The surface that this binder covered, on a transglycosylase from Bacillales, ran from a patch of strands and loops near the target's N-terminus across a helical face, where hydrophobic side chains lay among charged ones. The binder was a minibinder of 78 residues, folded into three helices.

The target had this sequence: MKTTCDAGCKKVFTITKFKTKKVKSGIEKTFFRCTHCKYEYVAYYSSAETLKLQKEMRQLHAKMRTGDINNLLKEEALLKAKVKQSMDDARRIAEG

The binder started from this one: MNDFWWLRARLSSLISGLASSGKRSKAVDKILKKLEKLLKKFEKKFEKGEMTVKDFEKFDKKIDKALEELAKIIKKNN

Structure prediction before any mutation:
Amino acid sequence: MKTTCDAGCKKVFTITKFKTKKVKSGIEKTFFRCTHCKYEYVAYYSSAETLKLQKEMRQLHAKMRTGDINNLLKEEALLKAKVKQSMDDARRIAEG
Amino acid sequence: MNDFWWLRARLSSLISGLASSGKRSKAVDKILKKLEKLLKKFEKKFEKGEMTVKDFEKFDKKIDKALEELAKIIKKNN
Repeated sequence: MKTTCDAGCKKVFTITKFKTKKVKSGIEKTFFRCTHCKYEYVAYYSSAETLKLQKEMRQLHAKMRTGDINNLLKEEALLKAKVKQSMDDARRIAEG
Repeated sequence: MNDFWWLRARLSSLISGLASSGKRSKAVDKILKKLEKLLKKFEKKFEKGEMTVKDFEKFDKKIDKALEELAKIIKKNN
């Protein structure tokens, strides 16, 4: 996937590698860098709860192979809200 | 930009899940096509550097509306 280095050199670069680094107790950032000027872009922050919920979401989508789609869609909406809240919480802690 | 990577990952995972369903009806196929088009548009807009917070919210709402439409169609057909 390509993007423009909006905060740095303004050149287009390809996103190929994501790195993860602990930024505070229990909080990680996942990020990539511009290949030209090395400016760091944070893709997201996550906690252990975030990673657990994201795994649950992938498992829920996999259940669509054999499960009741209507019930699984209801669960997906609830889990989406939980994932979003956990990511917002992690970002607030990381940036606070 | 905040949740772009999460939304992309969620949408891609959702598309894969729906595509693998053993009970793929015309309703599932219709919504699957809509979601695939949304993913392509979402990625193209991001690659152009044109993704704003409002754009992200619009894509997020469009995904939710497509899923609500699917749920209504399945419930009506039961």

Every structure and verdict on binding here came from a prediction of the interface, and none was checked by experiment.

At the outset, the binder's first helix laid Trp5 on the strand patch, and Trp6, Arg10 and Ser13 along the target's helices. Its second helix touched the target's N-terminus, and its third brought Asp60 and Asp64 up to target Lys80. A script chose the changes, applying each set to the best design so far, the current lead.

The first step, p.Gly22Lys + p.Glu68Lys, came out ahead in the prediction and became the current lead. In the loop after the first helix, Lys22 kept glycine's backbone hydrogen bond with target Arg65 and added packing against Arg65 and Thr66, despite the like charge nearby. Position 68, in the third helix, made no lasting contact before or after. The loop packing was the likelier explanation, although neither change was tested alone.

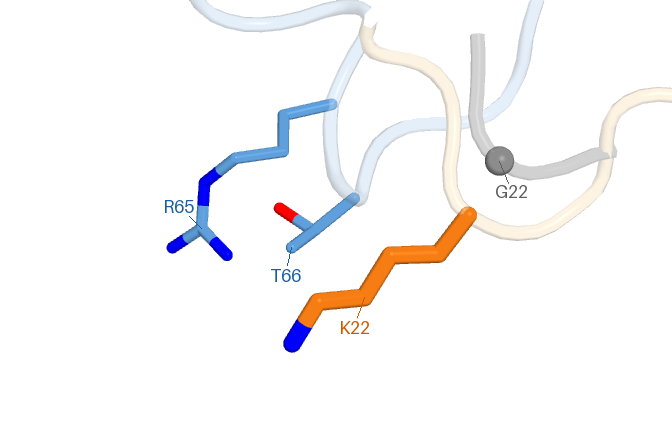
The change p.Gly22Lys beside target Arg65 and Thr66, with the old side chain gray, the new one orange and target residues blue. Throughout, dashed lines are the polar contacts of just the one model drawn; only those that persist from model to model count as bonds in the text.

Next, p.Gly17Glu + p.Leu18Thr + p.Lys23Tyr was predicted to bind better, and all three were carried forward. Where Gly17 of the first helix had only grazed the target, glutamate lay against His61, Ala62 and Arg65 and formed a salt bridge with the arginine. In the loop, Tyr23 reached target Thr66 and Gly67, where lysine had held nothing. Together these gains presumably outweighed the packing on target Met64 and Ile69 that went with Leu18.

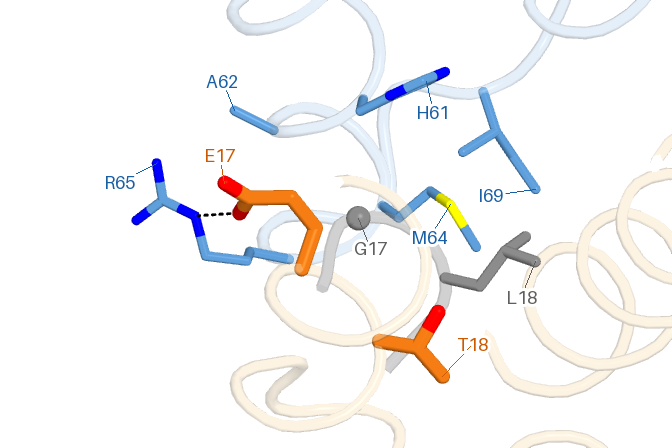
The changes p.Gly17Glu + p.Leu18Thr among target His61, Ala62, Met64, Arg65 and Ile69.

With p.Phe46Trp, the prediction was about level, and the current lead stayed. The larger ring, on the second helix, still touched target Met1 and extended to Thr3 and Ile15, but the extra coverage brought no evident benefit.

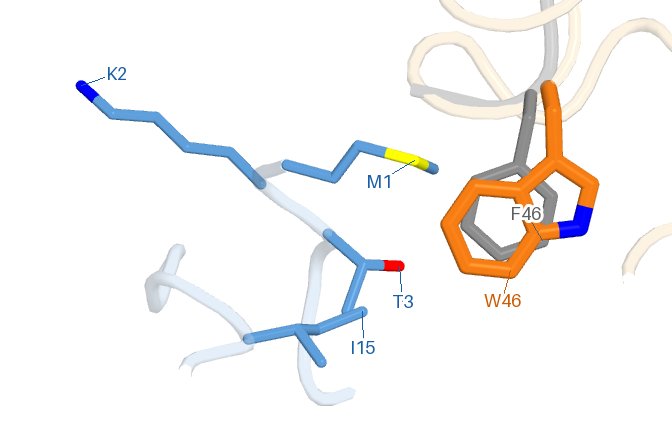
The change p.Phe46Trp near target Met1, Lys2, Thr3 and Ile15.

The change p.Glu17Leu was predicted to bind far more weakly and was dropped. The variant could not be placed on the target with confidence. Leucine could not have kept the salt bridge to target Arg65, but glycine had docked without it, so a greasy side chain may also have been unwelcome at this polar spot.

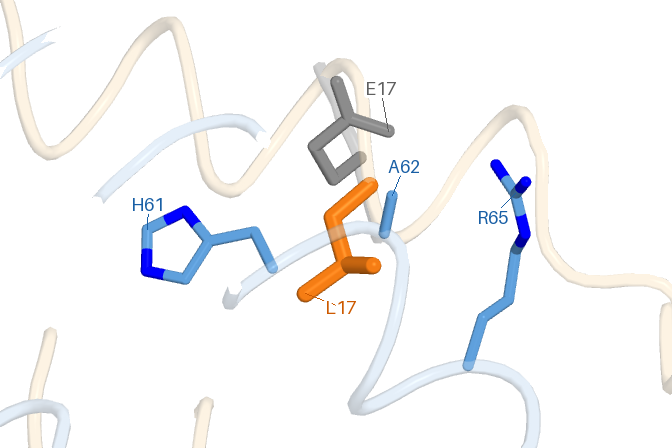
The change p.Glu17Leu with target His61, Ala62 and Arg65.

Then p.Asp64Glu came out far behind in the prediction, also without a reliable placement. Asp64, on the third helix, had formed a salt bridge with target Lys80 while sitting close to target Glu76. Glutamate preserved the charge and added only a methylene group, which suggested that the exact position of the acid mattered.

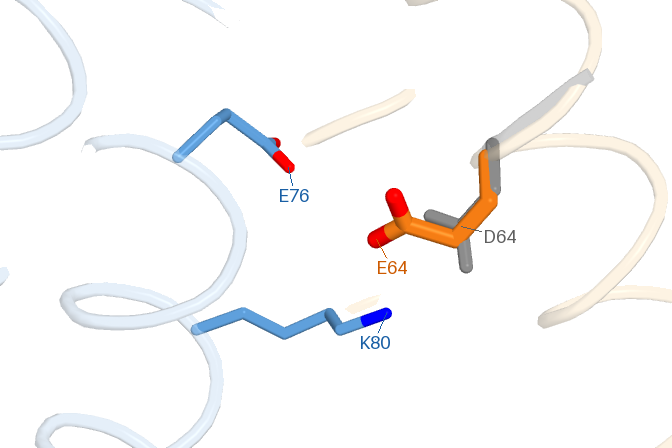
The p.Asp64Glu variant laid onto the earlier design's pose, beside target Glu76 and Lys80.

The pair p.Trp5Phe + p.Glu17Gly was predicted to bind much worse and was set aside. On the strand patch, the smaller Phe5 retained target Phe18, Ala43 and Tyr44 but let go of Met1, Ile15 and Phe32. Gly17 surrendered glutamate's packing and its salt bridge to target Arg65. Both ends of the first helix thus lost contacts at once, and the blame could not be divided.

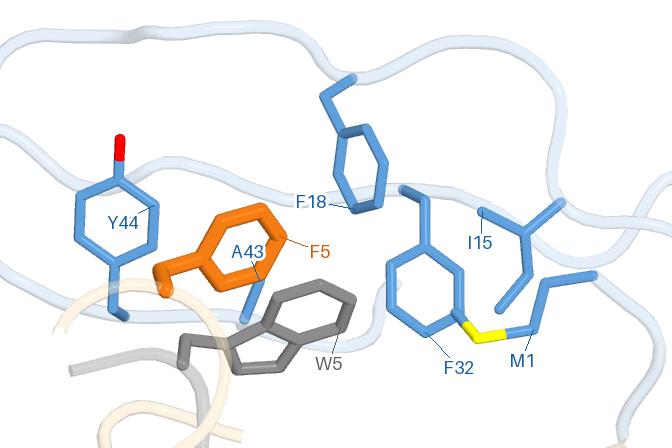
The change p.Trp5Phe among target Met1, Ile15, Phe18, Phe32, Ala43 and Tyr44.

For p.Leu67Phe, predicted binding was weaker, so leucine stayed. From the third helix, either side chain met target Met64, Leu72, Leu73 and Glu76. Elsewhere, Glu17 lost its packing against target Arg65, and Lys22 against target Thr66. The rigid ring may have shifted the binder in a space that leucine already filled.

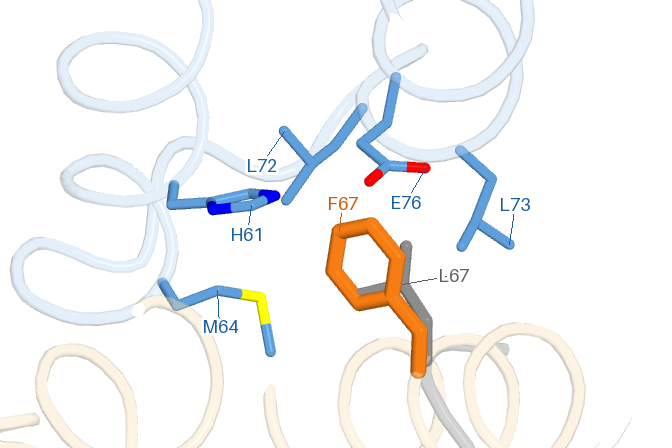
The change p.Leu67Phe facing target Met64, Leu72, Leu73 and Glu76.

The step p.Ser20Asp + p.Glu47Asn fell behind the current lead in the prediction. Asp20, at the end of the first helix, rested on target Arg65 as serine had. Asn47, on the second helix, kept glutamate's contacts with target Met1 and Lys2, hydrogen bond included, and added Thr3. These contacts did not explain the decline.

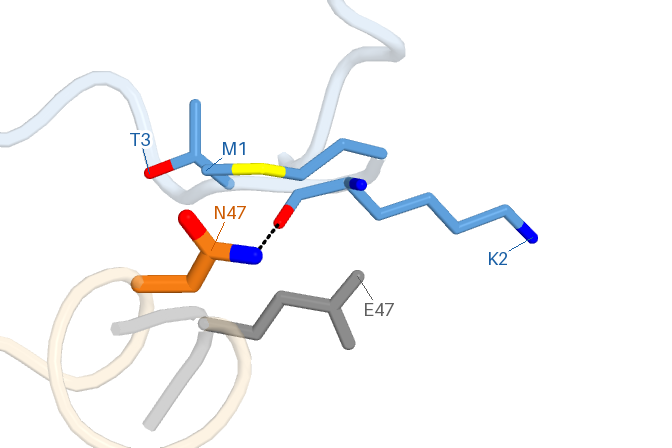
The change p.Glu47Asn beside target Met1, Lys2 and Thr3.

With p.Asn2Gln, the design was predicted to bind more tightly and became the current lead. At the start of the first helix, asparagine had already hydrogen-bonded to the backbone of target Ala43 and Tyr45 and leaned on Tyr44. Glutamine kept all that, packed against target Met87 and Arg91, and added a hydrogen bond to the Met87 backbone. The longer amide apparently let one residue span the target's strand and helix.

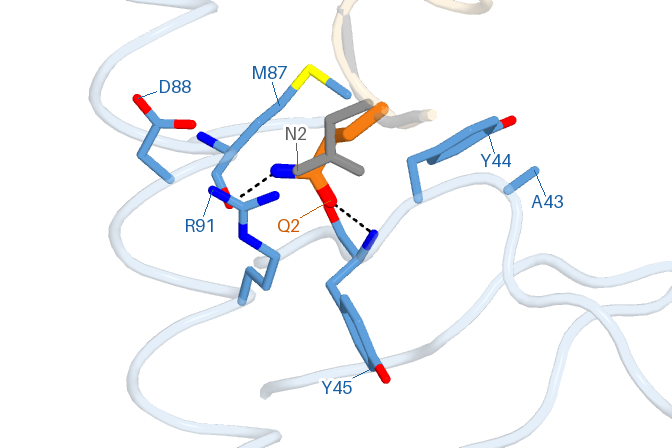
The change p.Asn2Gln among target Ala43, Tyr44, Tyr45, Met87 and Arg91.

The combination p.Trp5Phe + p.Trp6Met + p.Ala71Leu was predicted to bind about as well as the current lead and was not kept. This time Phe5 lost only target Ile15. Met6 held target Val83 and Met87, trading Gln54 and Met57 for Lys84. On the third helix, where alanine had scarcely reached the target, Leu71 met its Met64, Ile69, Leu72 and Leu73. Gains and losses may have cancelled.

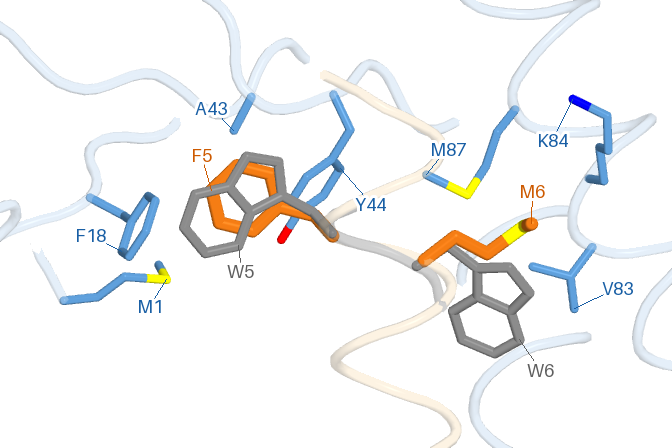
The changes p.Trp5Phe + p.Trp6Met with target Phe18, Tyr44, Val83, Lys84 and Met87.

After that, p.Ser13Val + p.Glu17Thr + p.Ser21Tyr was predicted to bind worse and was discarded. In the middle of the first helix, Val13 lacked the hydroxyl that had bonded to target His61. Thr17 hydrogen-bonded to target His61 and Arg65 but offered no salt bridge. In the loop, Tyr21 exchanged a hydrogen bond to the target's Met64 backbone for packing on Arg65. Any of these polar losses could have contributed.

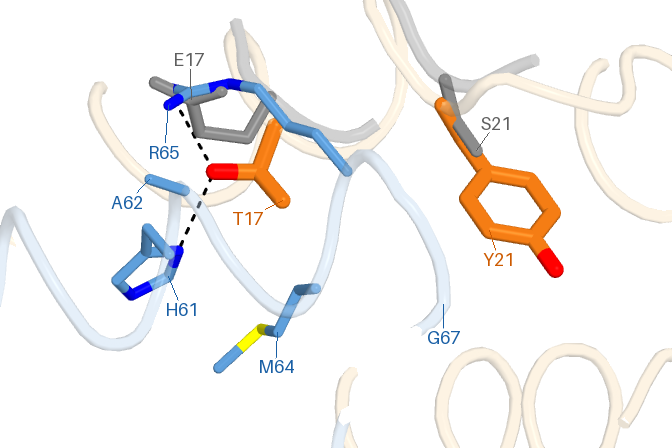
The changes p.Glu17Thr + p.Ser21Tyr near target His61, Met64 and Arg65.

The change p.Ala9Phe came out roughly even in the prediction, and alanine remained. From a first-helix position that had made no regular contact, the ring reached target Gln54 and Met57. Binder Trp6 meanwhile lost Gln54, so the new ring may largely have shared a surface that was already covered.

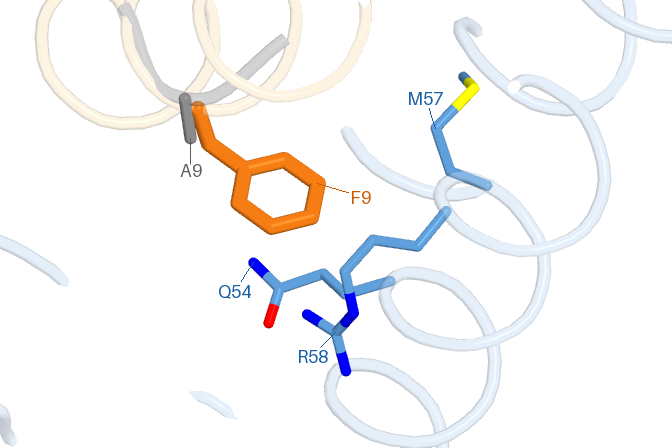
The change p.Ala9Phe facing target Gln54, Met57 and Arg58.

The step p.Leu14Phe + p.Ser21Leu + p.Tyr23Phe came out behind in the prediction and was dropped. On the first helix, Phe14 added target Met64 and Glu76 to leucine's contact with His61, but the binder's loop came loose. Leu21 lost the hydrogen bond to target Met64, Phe23 left target Thr66 and Gly67, and Lys22 lost its backbone bond with target Arg65. The two missing hydroxyls may have helped to seat that loop.

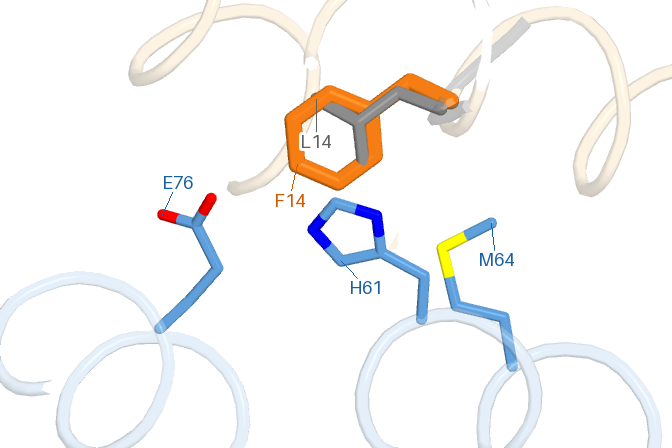
The change p.Leu14Phe beside target His61, Met64 and Glu76.

With p.Trp5Phe + p.Ser20Lys, predicted binding hardly moved, and the current lead stood. Phe5 again kept all of tryptophan's partners except target Ile15, while Lys20 lay against target Arg65 as serine had, despite their like charges. This tolerance of phenylalanine suggested that removing Glu17 had been the main problem in the earlier pairing.

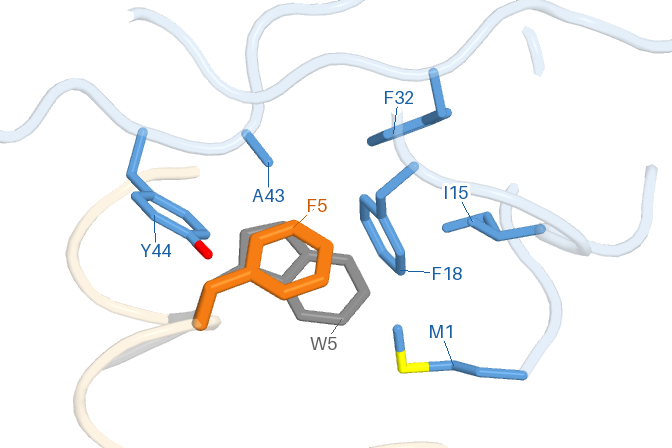
The change p.Trp5Phe with target Met1, Ile15, Phe18, Phe32, Ala43 and Tyr44.

The pair p.Met1Gln + p.Arg8Phe was predicted to bind far worse and was rejected. The binder's own Met1 had rested on target Ala43, which glutamine only brushed. Phe8, on the first helix, settled against the target's Met1, which arginine had hardly reached. Losing a hydrophobic contact or a charge may have mattered, but such modest shifts did not account for so large a drop.

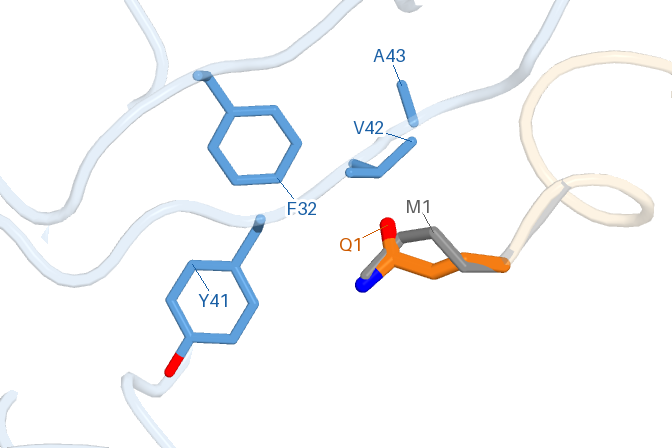
The change p.Met1Gln near target Phe32, Tyr41, Val42 and Ala43.

For p.Asp64Lys, predicted binding was far weaker, and aspartate stayed. No dependable model of the complex emerged. Lysine would have replaced the salt bridge to target Lys80 with repulsion, yet glutamate had failed here too. The inference that fitted both was that the site needed a negative charge on a short side chain.

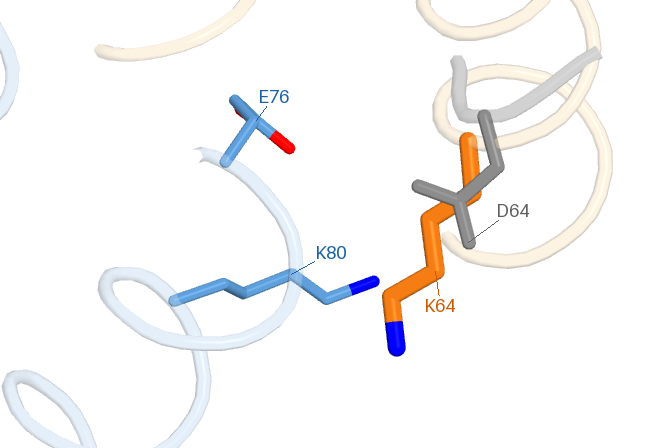
The p.Asp64Lys variant laid onto the earlier design's pose, beside target Glu76 and Lys80.

Next, p.Arg10Gln + p.Lys75Tyr came out far behind the current lead in the prediction. Arg10, on the first helix, had formed a salt bridge with target Glu76 and lain along Lys80, whereas glutamine merely skimmed the lysine. Position 75, late in the third helix, was marginal with either residue. Binder Gln2 also lost its hydrogen bonds to target Ala43 and Met87. The missing salt bridge was a plausible cause, though it was not isolated.

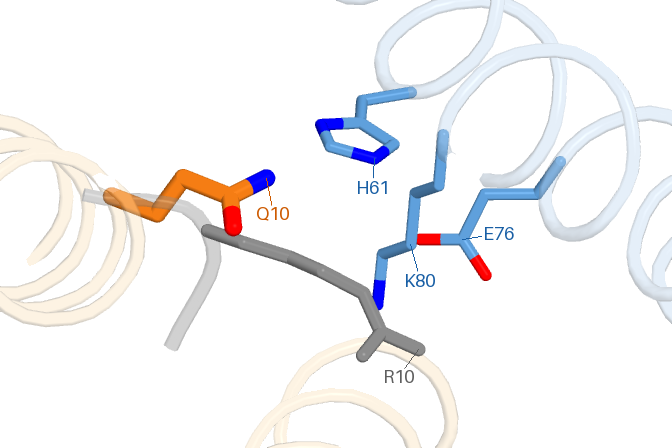
The change p.Arg10Gln facing target His61, Glu76 and Lys80.

The change p.Phe56Lys left predicted binding much the same and was not adopted. Neither side chain at this third-helix position engaged the target, which probably explained why such different chemistry mattered so little.

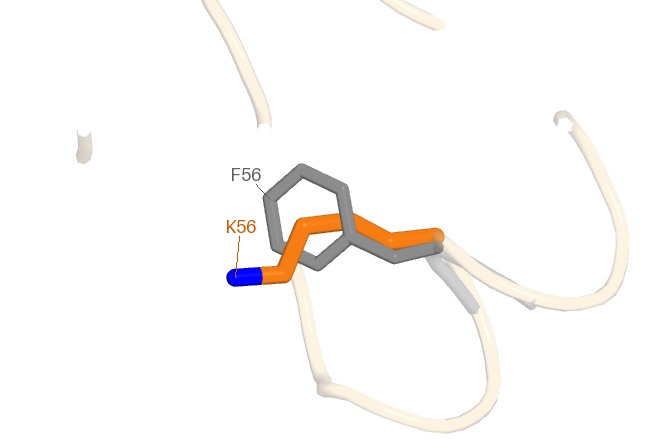
The change p.Phe56Lys, with no target residue close enough to be drawn.

The step p.Gln2Ile + p.Trp6Val + p.Leu70Phe was predicted to bind much more weakly and was set aside. Ile2 touched target Lys84, Met87 and Asp88 but made none of glutamine's hydrogen bonds. Val6 kept target Met87 and picked up Lys80 and Lys84, while losing Gln54, Met57 and Val83. On the third helix, Phe70 met target Met64 just as leucine had, so the damage probably lay at the start of the first helix.

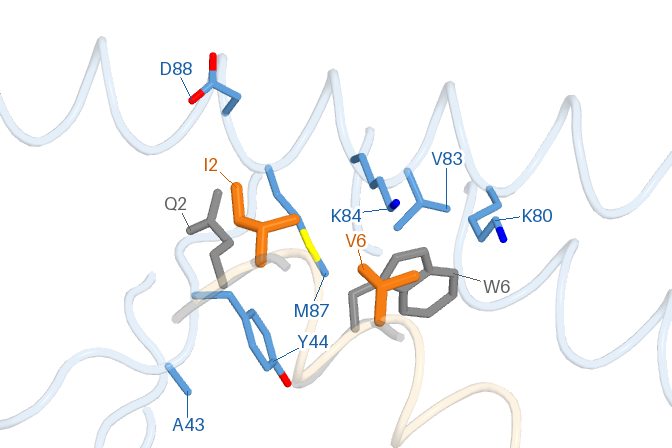
The changes p.Gln2Ile + p.Trp6Val among target Ala43, Tyr44, Val83, Lys84, Met87 and Asp88.

The best design overall therefore carried p.Asn2Gln + p.Gly17Glu + p.Leu18Thr + p.Gly22Lys + p.Lys23Tyr + p.Glu68Lys. It was predicted to bind far better than the starting design, and its interface was modelled with confidence.

Its sequence was: MQDFWWLRARLSSLISETASSKYRSKAVDKILKKLEKLLKKFEKKFEKGEMTVKDFEKFDKKIDKALKELAKIIKKNN

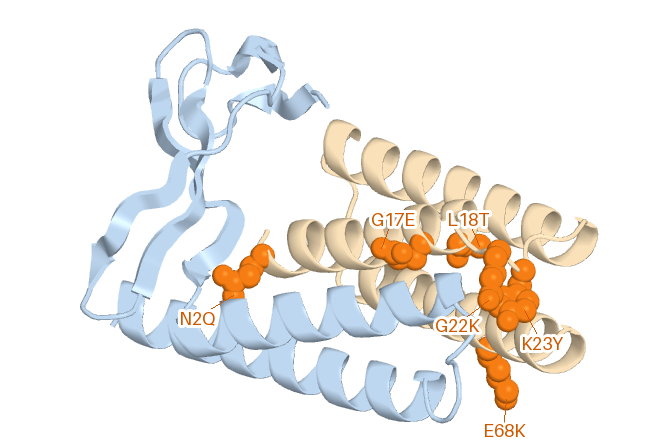
The whole final complex, with the target pale blue, the binder pale orange and the side chains that differ from the start as orange spheres.

What, then, did this target want from a binder? The predictions favored a first helix held along its length. That meant glutamine at position 2 for target backbone hydrogen bonds, an aromatic ring at 5 on the strand patch, and a long or bulky hydrophobic residue at 6 against target Val83 and Met87. They also favored well-placed charges: Glu17 for target Arg65, Asp64 for target Lys80 and, less certainly, Arg10 for target Glu76. Leucine suited position 67. Grouped changes pointed to hydrogen-bonding serines at 13 and 21, and to Lys22 and Tyr23 along the target from Arg65 to Gly67.

The things to avoid, by the same predictions, were lengthening or reversing the acid at 64, putting leucine at 17, placing a bulky ring at 67, and trading hydrogen-bonding side chains for hydrophobic ones. Larger rings at 9 and 46 touched more of the target to no predicted advantage. This surface appeared to favor added reach when it came with a matching charge or hydrogen bond.